Target, the anti-sigma factor antagonist from Amycolatopsis: MATAETGFSLTVSDGARVVVTGELDLVTSPKLQEALAELVEAGTPAIEADLTGVTFFDSSALNVLLQTQKLVGEREVTLTISPSRQVRRVIDLTGVAEQFTLA

Starting nanobody, numbered sequentially along the chain: QVQLQESGGGLVQAGGSLRLSCAASGNIGSILVIGWYRQAPGKEREFVAAISWVSGTDYADSVKGRFTISRDNAKNTVYLQMNSLKPEDTAVYYCASNGERYWGQGTQVTVSS

This is the structural model for those sequences.
Amino acid sequence: MATAETGFSLTVSDGARVVVTGELDLVTSPKLQEALAELVEAGTPAIEADLTGVTFFDSSALNVLLQTQKLVGEREVTLTISPSRQVRRVIDLTGVAEQFTLA
Amino acid sequence: QVQLQESGGGLVQAGGSLRLSCAASGNIGSILVIGWYRQAPGKEREFVAAISWVSGTDYADSVKGRFTISRDNAKNTVYLQMNSLKPEDTAVYYCASNGERYWGQGTQVTVSS
């Protein structure tokens, strides 16, 4: 379900790359969770989360990335995250950067 | 939505100290990071310090050892303690949250020699 608020968009390209623009919060983060989980369950060997267009990133969004990293760690799947400055600061200051592959 | 309000700015002599406050209100439970930024006349806005609600802190090199960022969770307030102030610290100081979505209006800090 798309929201009309904040210019959020999420697309999947090449069956392996999820591109997000806008704000990731409690309303929009479930869409990211669903997209990433589907790629993991499909056995996609290299998943890319392109968050370079993300302008807001909160605890709900961080939890989605942490849960996805746990899932890929249990499989032969890799997750690479391309953060915006806003996303990178949150990841760095919450002390979880080493759990991710950041591009 | 979140509101941020800075206070504590003013005029201080070089070598002096000042403490800024950033009070947060509204839907603050989702906010992971609050930071301080500053902008001097004719310069671009620059990062000063940031703190996460879970403990991490970061500082710009130019303020390390002189500035300390801290928080009071009971008051939903972040503080910037500024010691050993220099004229080059003169700027409008802003607080901002979560990837810079929410900003305060700014508080002026002027350091005279």

All structures and binding effects described here were computed, and none was measured experimentally.

The first variant, V54P in the binder's CDR2, had weaker predicted binding than the starting design, which remained the baseline. V54 had packed against target T94, whereas the variant could not be docked with confidence. Proline restricts the backbone and may have distorted the loop.

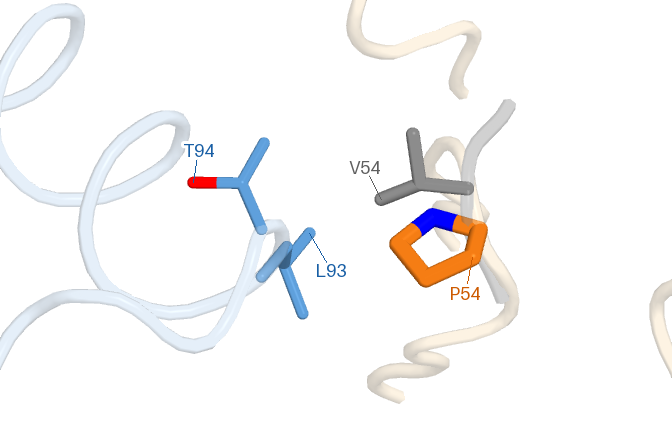
V54P near target L93 and T94, with the old side chain gray, the new one orange and target residues blue. Only one of the repeated predictions is pictured each time, with dashes for its possible hydrogen bonds; the text counts only contacts that most of the models share.

N98Q/R101K, both in CDR3, produced a predicted gain and became the baseline. Q98 kept the packing against target F56, reached V90 and hydrogen-bonded to the F57 backbone. K101 retained arginine's contact with F56 and salt bridge to E23, but not the bridge to D25. This variant did not separate the two substitutions.

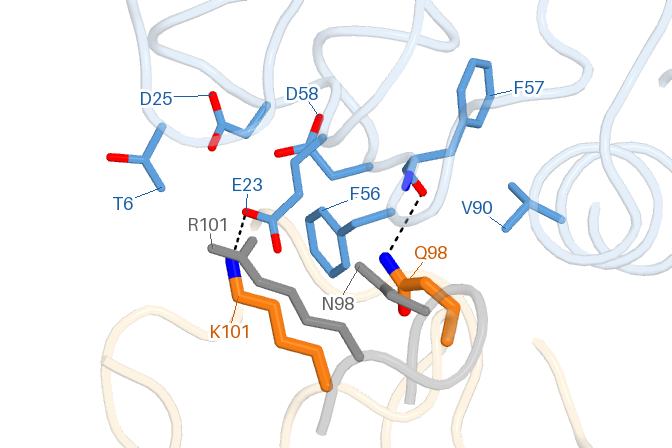
N98Q/R101K with target E23, D25, F56, F57 and V90.

With W53N in CDR2, predicted affinity was higher, and the substitution was carried forward. The tryptophan had no persistent contact with the target, and the asparagine only grazed target T94, so the contacts did not explain the gain.

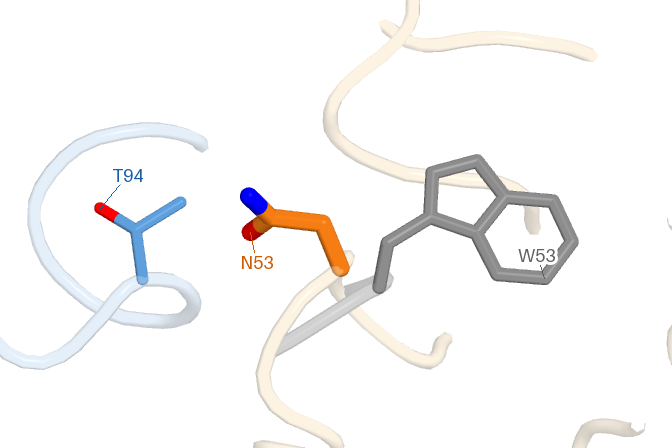
W53N beside target T94.

G56I/K101R came out behind in the prediction. In CDR2, I56 packed against target L93, which glycine had only brushed. R101 regained the salt bridge to target D25 but no longer packed against E23, and binder S52 lost contact with T94. Either substitution could have been responsible.

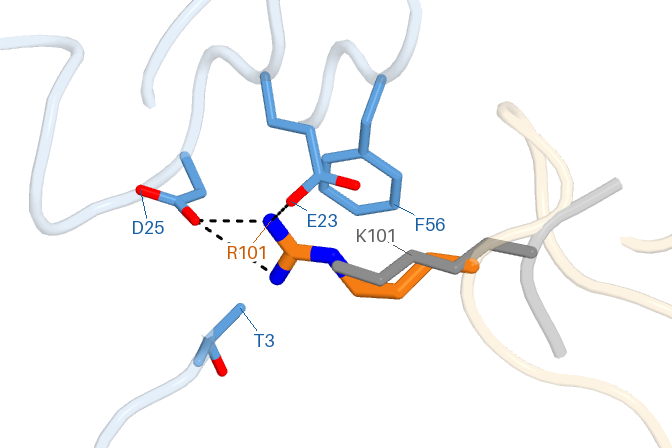
K101R with target E23, D25 and F56.

For V54W/G99N, predicted binding was much weaker. W54 extended beyond target T94 to L62 and V96. In CDR3, N99 packed against target F56 and Q86 and hydrogen-bonded to the F57 and Q86 backbones, where glycine had made one backbone hydrogen bond to Q86. Binder G29 gained a hydrogen bond to target S59, but binder V33 lost contact with V90, suggesting that the added bulk shifted the fit.

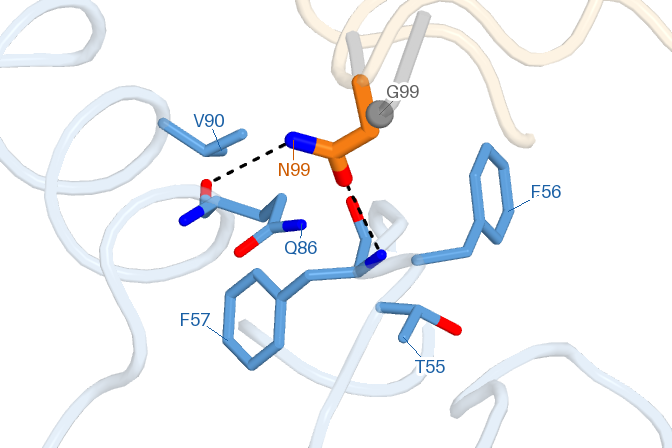
G99N with target F56, F57 and Q86.

S30T/S52H was far inferior by the score and gave no reliable complex. In the baseline, S30 of CDR1 lay against target D58 and formed a main-chain hydrogen bond with S59. Binder S52 hydrogen-bonded to the target L93 backbone and packed against L93 and T94, a close fit that might not accommodate a histidine ring.

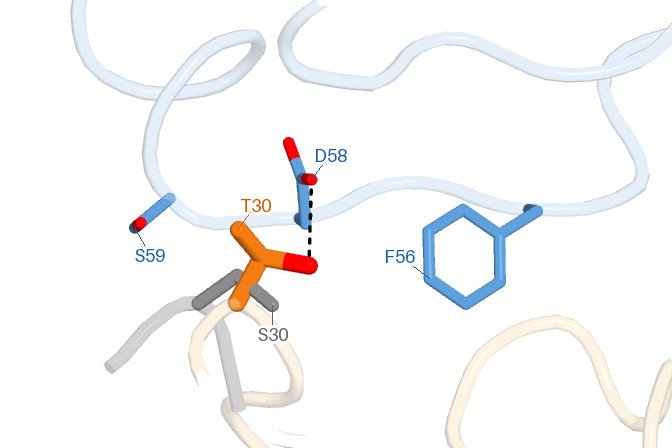
S30T with target F56, D58 and S59.

Q98R caused a large predicted loss. Glutamine had placed a neutral amide against the target F57 backbone while touching F56 and V90. The variant's binding mode was uncertain, but a longer, charged side chain plausibly suited this partly hydrophobic site poorly.

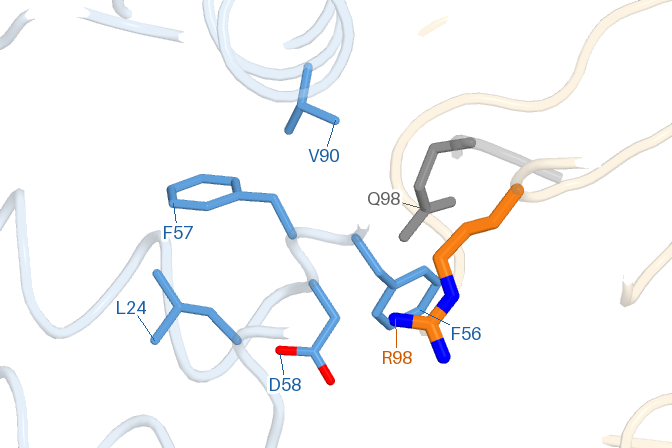
Q98R overlaid on the baseline pose, with target F56, F57 and V90.

Predicted affinity was much lower with A50F in CDR2. Alanine had made only marginal contact with target R89 and L93. No dependable pose emerged for phenylalanine, so the space beside this target helix was probably too small for a ring.

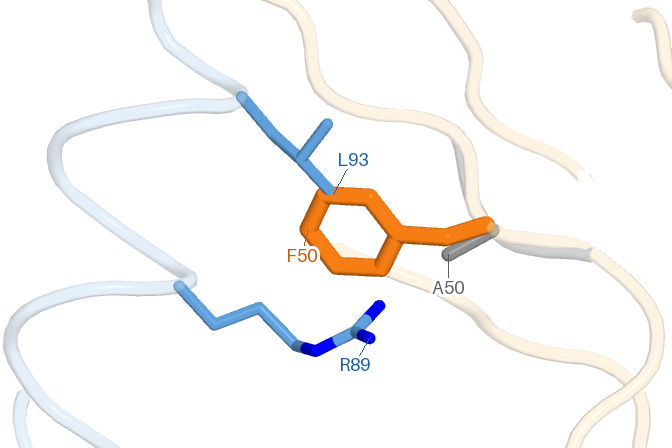
A50F overlaid on the baseline pose, with target R89 and L93.

L32I in CDR1 left predicted binding essentially unchanged and was not adopted. Leucine touched target D58, S59, L62, V90 and T94, and isoleucine, which branches closer to the backbone, kept all but L62 and T94. Binder S52 also lost T94, while binder E100 gained a salt bridge to target R85 that may have compensated.

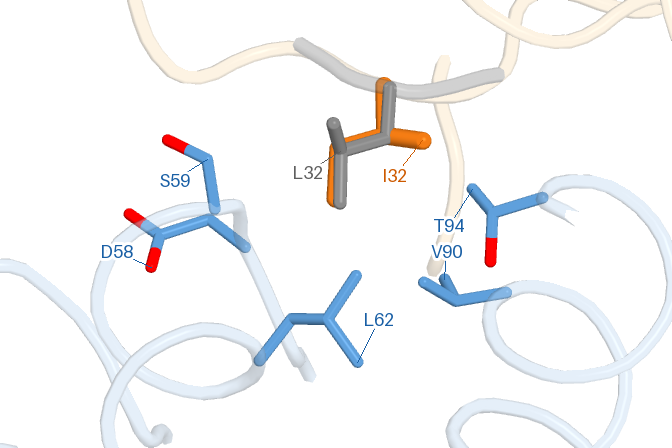
L32I with target D58, S59, L62, V90 and T94.

S52D/Q98I came out far behind in the prediction, with no trustworthy pose. Aspartate would put a negative charge where serine had hydrogen-bonded to the target L93 backbone, and isoleucine could not reproduce glutamine's hydrogen bond to F57. Either change could have disrupted the interface.

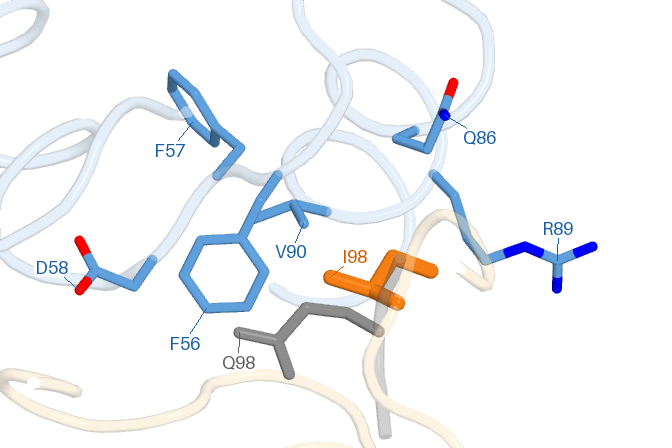
Q98I with target F56, F57 and V90.

E100S in CDR3 lowered predicted affinity. Glutamate had only skimmed target Q86, and serine was similarly peripheral beside T55. Although binder K101 gained a salt bridge to target D25, binder G99 lost its backbone hydrogen bond to Q86. The cost may therefore have arisen indirectly, through the loop's position.

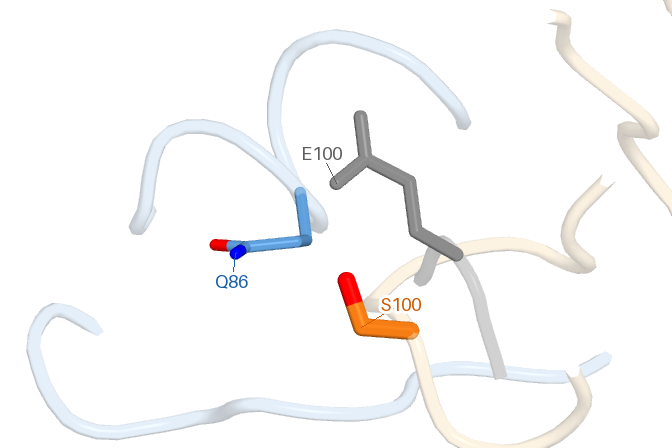
E100S beside target Q86.

G29S/Q98N was inferior by the score. CDR1 position 29 made little contact with target S59 as either residue. The shorter N98 kept the hydrogen bond to target F57 and the contact with V90 but no longer packed against F56, and binder G99 again lost its bond to Q86. These losses pointed toward position 98, although G29S could not be excluded.

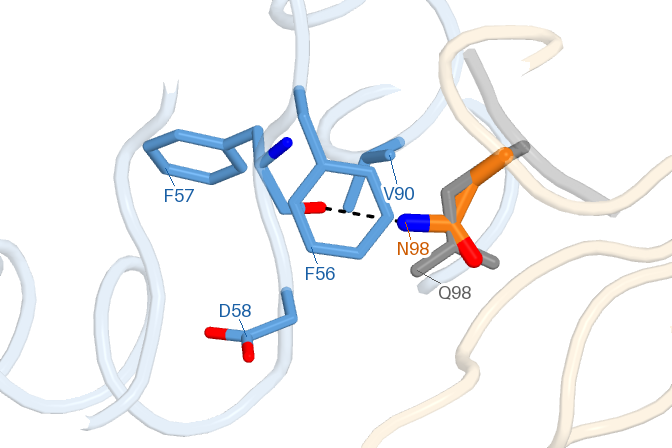
Q98N with target F56, F57 and V90.

Predicted binding was stronger with S30G, which joined the baseline. Glycine gave up serine's packing against target D58 and preserved the main-chain hydrogen bond with S59. That side-chain contact thus appeared dispensable, but the reason for the gain was not evident.

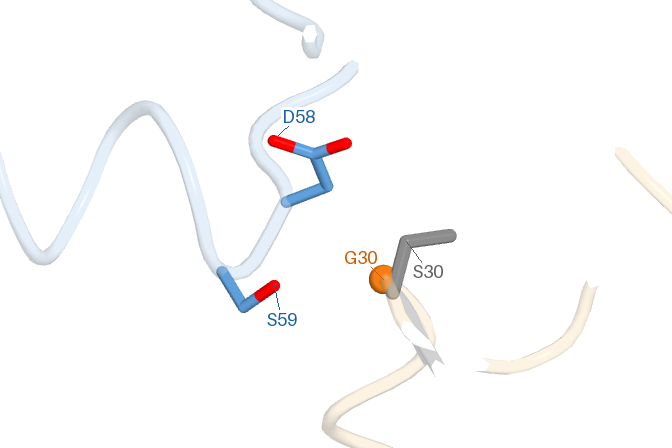
S30G with target D58 and S59.

G30T was about level in the prediction, and glycine was retained. Threonine kept the main-chain bond to target S59, packed against L26 and D58, and hydrogen-bonded to D58, with no net benefit. Its tolerance here implicated S52H in the earlier large loss with S30T/S52H.

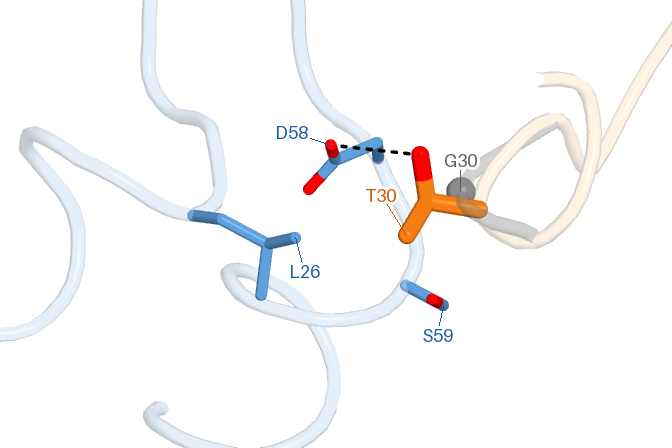
G30T with target L26, D58 and S59.

With G99Y, predicted affinity was far lower. In place of glycine's backbone hydrogen bond to target Q86, tyrosine packed against T55, F56, F57, Q86 and V87 and hydrogen-bonded to the Q86 and V87 backbones. Despite these contacts, a side chain here may have crowded the site or hindered a CDR3 conformation that glycine adopts easily.

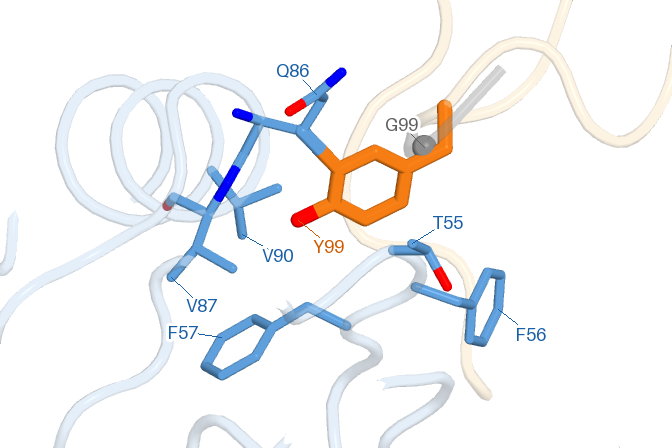
G99Y with target T55, F56, F57, Q86 and V87.

G99N on its own gave a predicted loss. Asparagine again added packing against target F56 and Q86 and hydrogen-bonded to the F57 and Q86 backbones, consistent with a site that prefers glycine to extra contacts. The larger loss with V54W/G99N suggested an additional cost from W54, although the baselines differed at position 30.

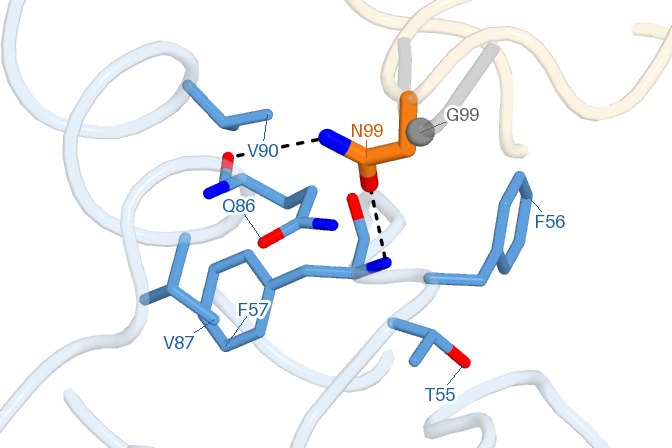
G99N with target F56, F57 and Q86.

K101R on its own weakened predicted binding. Arginine formed salt bridges to target E23 and D25 and touched F56, but lacked lysine's packing against E23. Lysine's closer fit may have mattered more than an additional, probably solvent-exposed ion pair. The result suggested that R101K had contributed to the early gain, and it left the effect of G56I unresolved.

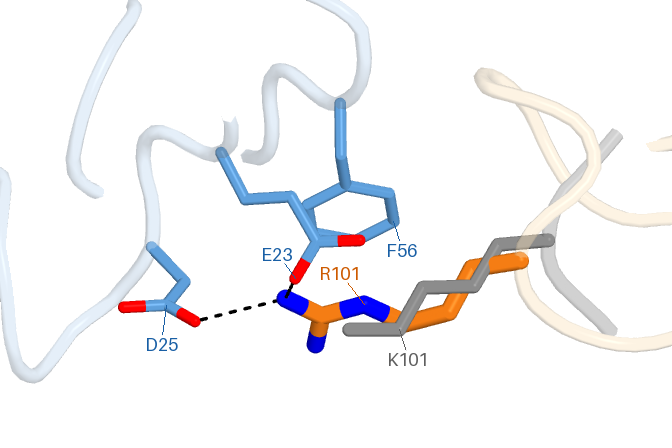
K101R with target E23, D25 and F56.

The best design overall carried S30G/W53N/N98Q/R101K. Its predicted binding was much stronger than that of the starting nanobody, and its interface was modelled with confidence.

Final sequence: QVQLQESGGGLVQAGGSLRLSCAASGNIGGILVIGWYRQAPGKEREFVAAISNVSGTDYADSVKGRFTISRDNAKNTVYLQMNSLKPEDTAVYYCASQGEKYWGQGTQVTVSS

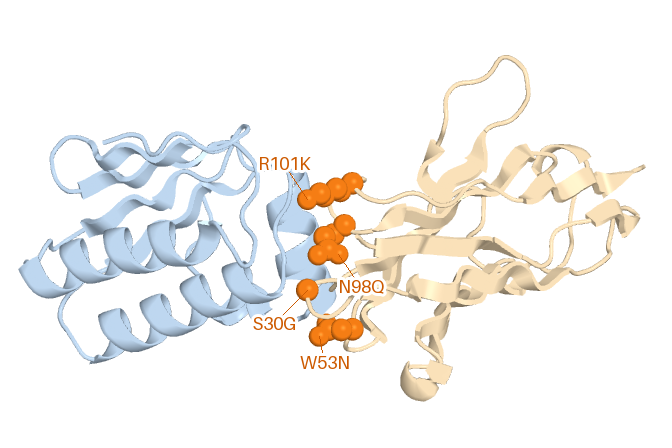
The final complex, with the target pale blue, the binder pale orange and side chains that differ from the start as orange spheres.

The predictions favored a binder that covered the target's helical residues L62, V90, L93 and T94 with modest hydrophobic side chains, supplied by L32 (or isoleucine), V33 and V54. The adjoining target loop residue F56 was covered by binder Q98, K101 and Y102. Hydrogen bonds to the target backbone accompanied this packing: glycine or threonine at binder position 30 to S59, the small S52 to L93, the neutral amide of Q98 to F57, and G99 to Q86. Among charged contacts, lysine was preferred to arginine at position 101, opposite target E23. Target R89 lay against binder F47 and formed a salt bridge with the binder's own D58, although neither binder position was varied. Asparagine was favored over tryptophan at 53, and glutamate over serine at 100, despite little direct contact.

The predictions disfavored bulky rings at binder positions 50 and 52, proline and probably tryptophan at 54, arginine at 98, and both tested replacements of G99. On this target, additional contacts did not reliably raise predicted affinity, and compact side chains that preserved the backbone hydrogen bonds generally fared better.